User: The target is a flavin reductase family protein from a Chloroflexota bacterium: MDFDDREFRNALGMFPSGVTVITTGTEPNFVGMTAQSFSSLSLDPPLVLVCVDKGASVLPLLKDTAAFSVNILPDTAMDTSNYFASSKRPPPPHQFDEHEHVLGETGQPRLASATMVFDCSIHSVLEGGDHEIIVGEVKAFEQQSDEEPILFYGGNYRKMGPPDPSMSW
The starting nanobody, numbered sequentially, is: QVQLVESGGALVQPGGSLRLSCAASGFDVSDYISRWYRQAPGKEREWVAGMSGDGSYTSYEDSVKGRFTISRDDARNTVYLQMNSLKPEDTAVYYCNVGFMIDYWGQGTQVTVSS

Predicted structure:
Amino acid sequence: MDFDDREFRNALGMFPSGVTVITTGTEPNFVGMTAQSFSSLSLDPPLVLVCVDKGASVLPLLKDTAAFSVNILPDTAMDTSNYFASSKRPPPPHQFDEHEHVLGETGQPRLASATMVFDCSIHSVLEGGDHEIIVGEVKAFEQQSDEEPILFYGGNYRKMGPPDPSMSW
Amino acid sequence: QVQLVESGGALVQPGGSLRLSCAASGFDVSDYISRWYRQAPGKEREWVAGMSGDGSYTSYEDSVKGRFTISRDDARNTVYLQMNSLKPEDTAVYYCNVGFMIDYWGQGTQVTVSS
């Protein structure tokens, strides 16, 4: 590798992203994992993807369940993001005791705090070095609030600035 | 101050065993995913093994499955890689990595397997 690992990580962080929680499992044994690696992929069929670290404990359950929901977090949900990023979060069946949710189209938790939710079945799983690419076919989606999203940029959480009418499409 | 220090690399004959250690300070390894990578001379660095922060899940690159075991001692805040049935193609610098959205690297430890 011809470049410094810290510099590469920092360079990747210069692309601002939203923050999601990926939820999966079978009642009452649901898990969630914070992820910023969400991307749209296809309109027809309707596909999205997330990249999941090969060491993440969610990965085997996600693949066995073959379904997941993507929960886009608002800027008021930093604590939720930190909770689902923590290895010390309670295991199933208690992981969602403090996180209000309903089950979506594919049977996976939709967090009440999420602004937008995509309910997915797994379309394919692809090799990606130290991650796996989980491709999901979107079976349903729902906007749950008009709150602004939380951002991750430069290794920190950020809020969106106010809209600027001069920068309209 | 966050630091990861690898140790345990050595020269060993084919078929031998080594245990690599990765001692962490400044944070708890159990909060994060632990990973081992290796870089052979003239090759790109490759992922070798991973372990979830709660220790409940481990995963391995295909060429090391059944031979290598990642483990952890939370009391010593140390990640291990037990390497058995070593082959010349396992010769590499081995790097420890621990983190989630922000991660840390060690400086590496040299493993040489020669007949």

Model: However plausible, all structures and binding effects here are computed rather than measured.

User: Binder S59, in CDR2, hydrogen-bonds to the backbone of target K54. Is there any binding benefit from S59G?

Model: None; it's a large predicted liability. The model cannot place the variant reliably. Glycine lacks serine's hydroxyl, so a lost anchor may be responsible.

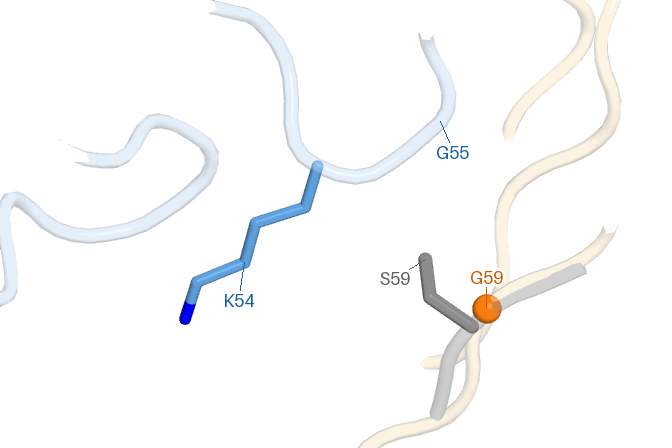
S59G beside target K54 and G55, with the old side chain gray, the new one orange and target residues blue. Each close-up shows one of several predicted models, with close polar atoms joined by dashes; only those that persist from model to model count as bonds in the text.

User: Binder G53, in CDR2, grazes target S87. Should I prioritize G53R?

Model: No, predicted binding falls sharply. No dependable pose emerges, perhaps because arginine needs more room than this spot offers.

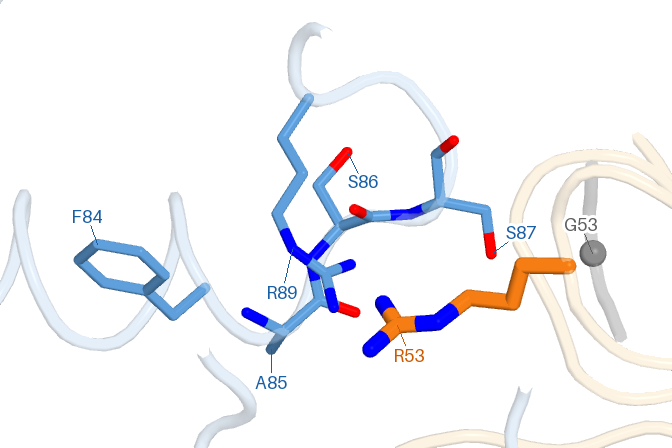
G53R overlaid on the earlier pose, near target A85, S86 and S87.

User: Binder F100, in CDR3, rests against target T34 and A85. Does F100D leave binding intact?

Model: Yes, and it improves predicted binding, becoming the running best. D100 gains a backbone hydrogen bond to target R9, and binder W105 a hydrogen bond to target D5, though binder D28 loses its salt bridge to target K88. An acid may suit these positively charged surroundings better than a ring.

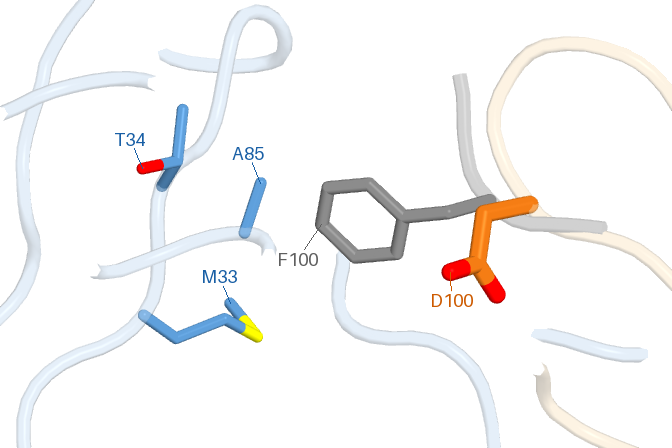
F100D with target M33, T34 and A85.

User: Binder R35, in CDR1, forms a salt bridge with target D53. Should I expect R35Y to boost binding?

Model: No, expect a steep decline. The modelled complex becomes uncertain, probably because neutral tyrosine cannot replace the charge pairing.

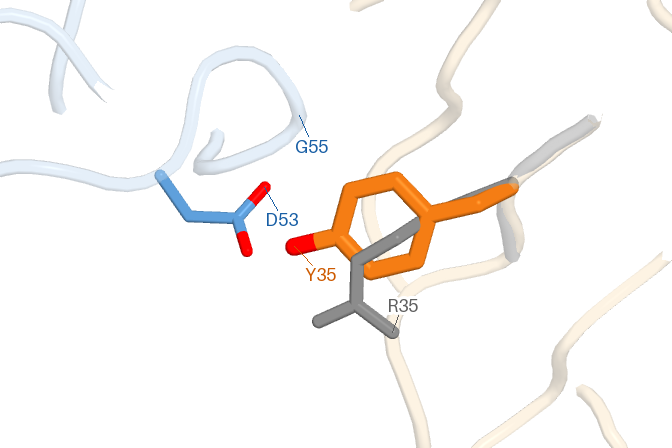
R35Y overlaid on the earlier pose, near target D53 and G55.

User: Binder Y57, in CDR2, lies against target G55, A56, S57 and P60. Is binding lower or higher after Y57I?

Model: Much lower, by prediction. No convincing arrangement appears. Branched isoleucine may cover this stretch poorly compared with a flat ring.

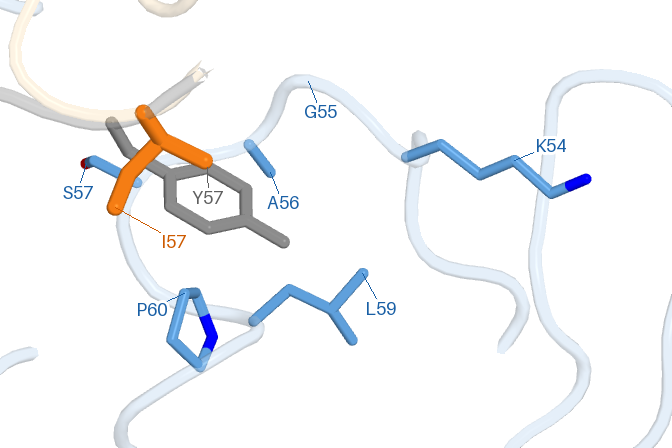
Y57I with target G55, A56, S57 and P60.

User: Is there any benefit from Y57L, replacing that same ring on target G55, A56, S57 and P60?

Model: None; the predicted penalty is heavy. Leucine also leaves the pose unresolved, suggesting that hydrophobicity alone is insufficient here.

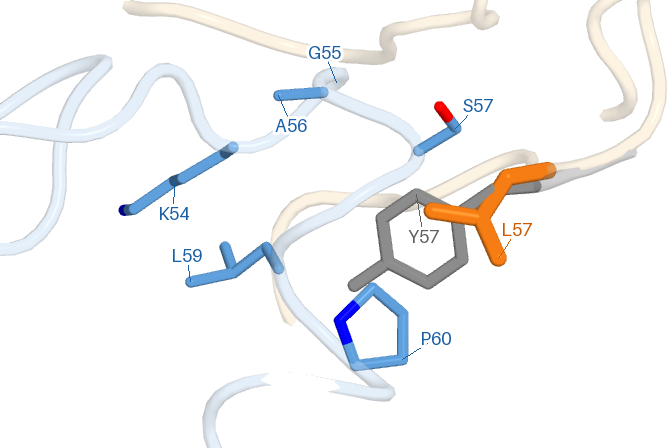
Y57L with target G55, A56, S57 and P60.

User: Back at binder G53, with its faint contact to target S87, should I prioritize G53Q?

Model: No, computed binding drops a long way. The placement is again unreliable. Since glutamine is neutral, crowding or lost glycine flexibility would explain both substitutions better than charge.

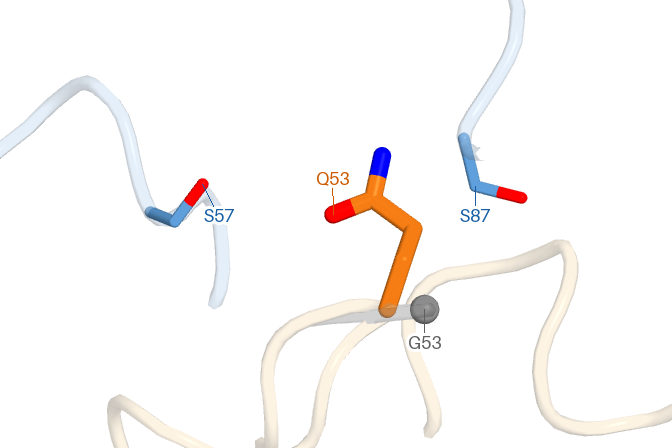
G53Q with target S57 and S87.

User: Binder M101, in CDR3, contacts target F152 and makes a backbone hydrogen bond to target R9. Does M101N leave binding intact?

Model: No, it severely impairs predicted binding. N101 merely brushes target R9. Short, polar asparagine probably cannot replace methionine's nonpolar reach toward the aromatic ring.

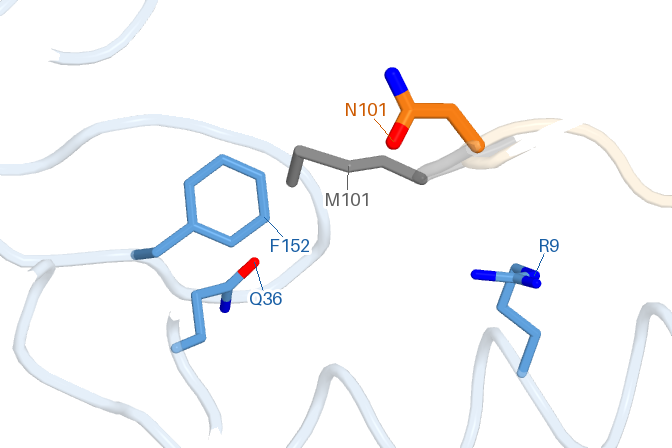
M101N with target R9, Q36 and F152.

User: Binder Y32, in CDR1, only skims target S87. Should I expect Y32G to boost binding?

Model: Yes, a boost is predicted, and it joins F100D in the running best. G32 still skims target S87, which gains a hydrogen bond from binder D100 but loses one with binder D31's backbone. Binder D100 and M101 lose their backbone bonds to target R9. Removing the ring may let the loops resettle, but these contacts don't clearly explain the gain.

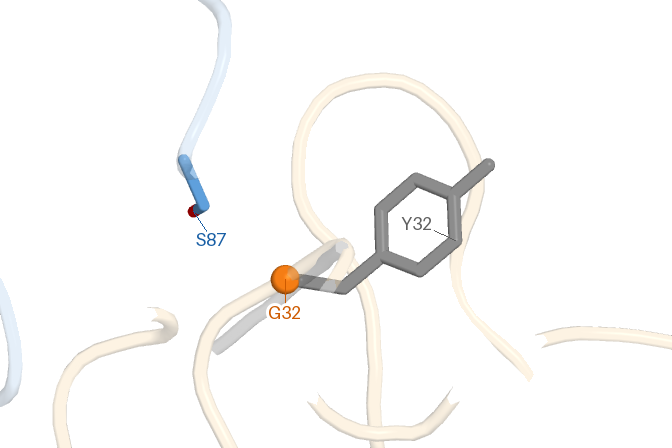
Y32G with target S87.

User: Binder Y57 still covers target G55, A56, S57 and P60. Is binding lower or higher after Y57F?

Model: Higher, in the model, so the running best adds Y57F. F57 sits against target G55, L59 and P60, and binder D100 gains a hydrogen bond to target S87's backbone. Phenylalanine keeps the ring that isoleucine and leucine lack, and shedding the hydroxyl may suit these nonpolar neighbors.

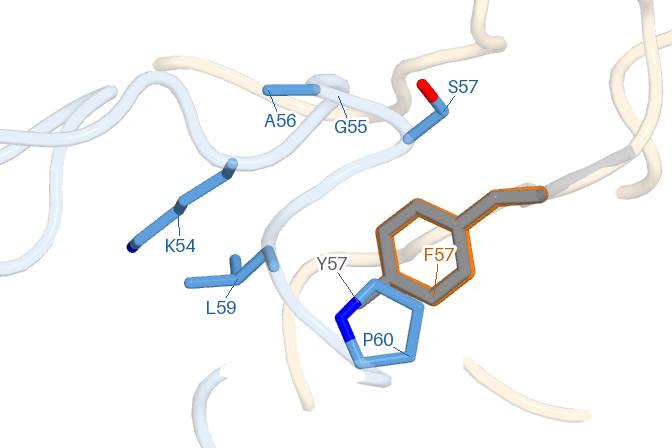
Y57F with target G55, L59 and P60.

User: Is there any benefit from S59K, replacing the binder serine that bonds to target K54's backbone?

Model: None; it's a major predicted liability. The model finds no trustworthy fit. Together with glycine, lysine suggests this position needs a short hydrogen-bonding side chain.

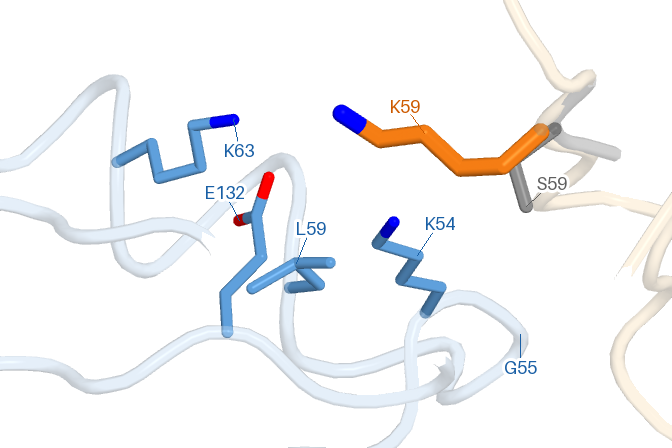
S59K overlaid on the earlier pose, near target K54, L59 and K63.

User: Binder D31, in CDR1, forms a salt bridge with target K88. Should I prioritize D31K?

Model: No, predicted binding falls substantially. The binder's position becomes doubtful, plausibly because charge reversal turns attraction into repulsion.

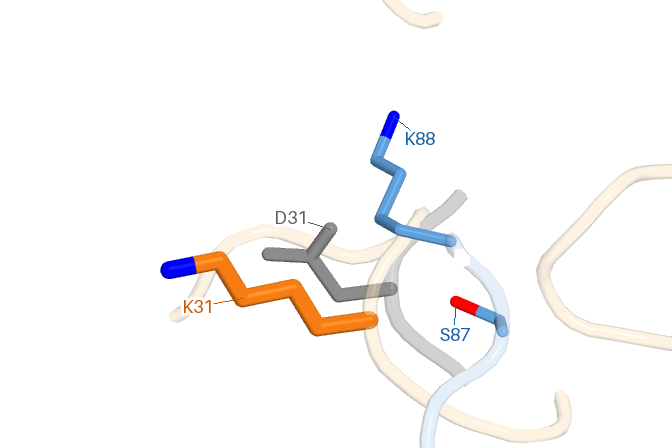
D31K with target S87 and K88.

User: Binder D103, in CDR3, pairs its charge with target R9. Does D103L leave binding intact?

Model: No, predicted binding suffers greatly. L103 leans against target R9 without a salt bridge. Binder W105 gains a hydrogen bond to target D5, but binder D100 loses its bond to target S87's backbone, and binder M101 its contact with target A85. Nonpolar contact seems a poor replacement for the charge pair.

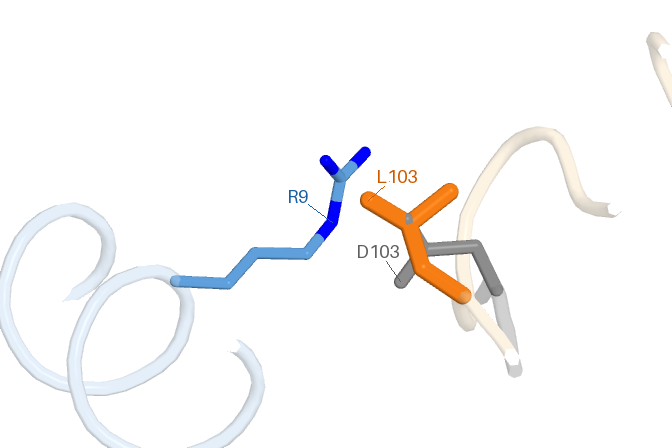
D103L with target R9.

User: Binder F57 nestles against target G55, L59 and P60. Should I expect F57S to boost binding?

Model: No, a large decline is predicted. The serine makes only glancing contact with target A56, S57 and P60, consistent with a need for an aromatic face.

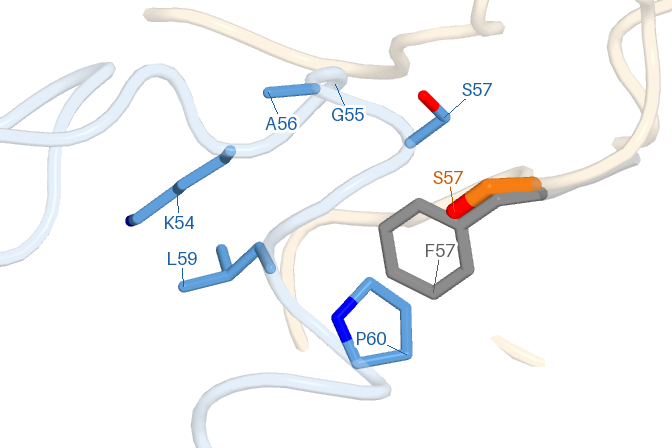
F57S with target A56, S57, L59 and P60.

User: Binder I33, in CDR1, presses against target D53, G55 and A56. Is binding lower or higher after I33L?

Model: Far lower, as computed. L33 touches the same residues, while binder F57 trades target L59 for A56, and binder D103 gains a backbone hydrogen bond to target R6. Isoleucine's shape may matter, though the contacts don't explain so large a drop.

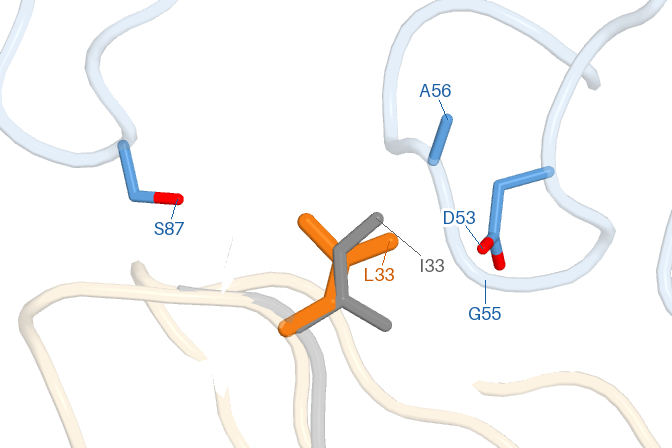
I33L with target D53, G55 and A56.

User: Which design is best overall, and what does this target want?

Model: Y32G+Y57F+F100D has a confidently modelled interface and far better predicted binding than the start: QVQLVESGGALVQPGGSLRLSCAASGFDVSDGISRWYRQAPGKEREWVAGMSGDGSFTSYEDSVKGRFTISRDDARNTVYLQMNSLKPEDTAVYYCNVGDMIDYWGQGTQVTVSS

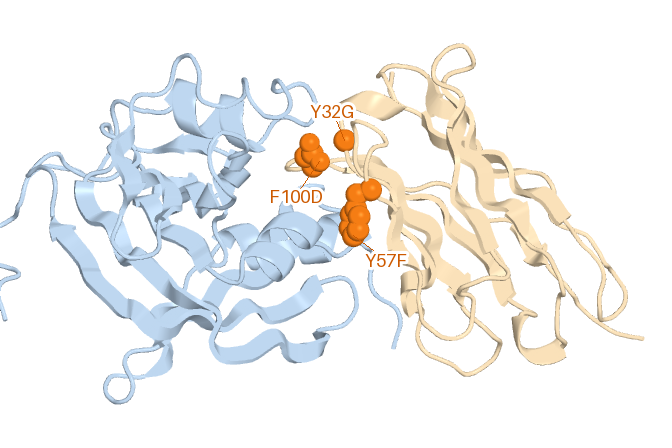
The final complex, target pale blue and binder pale orange, with changed side chains as orange spheres.

The predictions favor complementary charges: binder D31 with target K88, binder R35 with target D53, and binder D103 with target R9. Along target K54 to P60, they favor binder I33's particular shape, an aromatic ring at binder 57, preferably phenylalanine, and binder S59's small hydroxyl. In CDR3, they favor D100 hydrogen-bonding to target S87 and nonpolar M101 against target A85 and F152.

Framework contacts persist but are untested: binder Y37 and W47 with target D130, and binder R45 and W105 with target D5.

Glycine is favored at binder 32 and 53. The predictions argue against long side chains at binder 53 or 59, removing the ring at 57 or the hydroxyl at 59, a short polar residue at 101, and neutralizing or reversing those three charge pairs.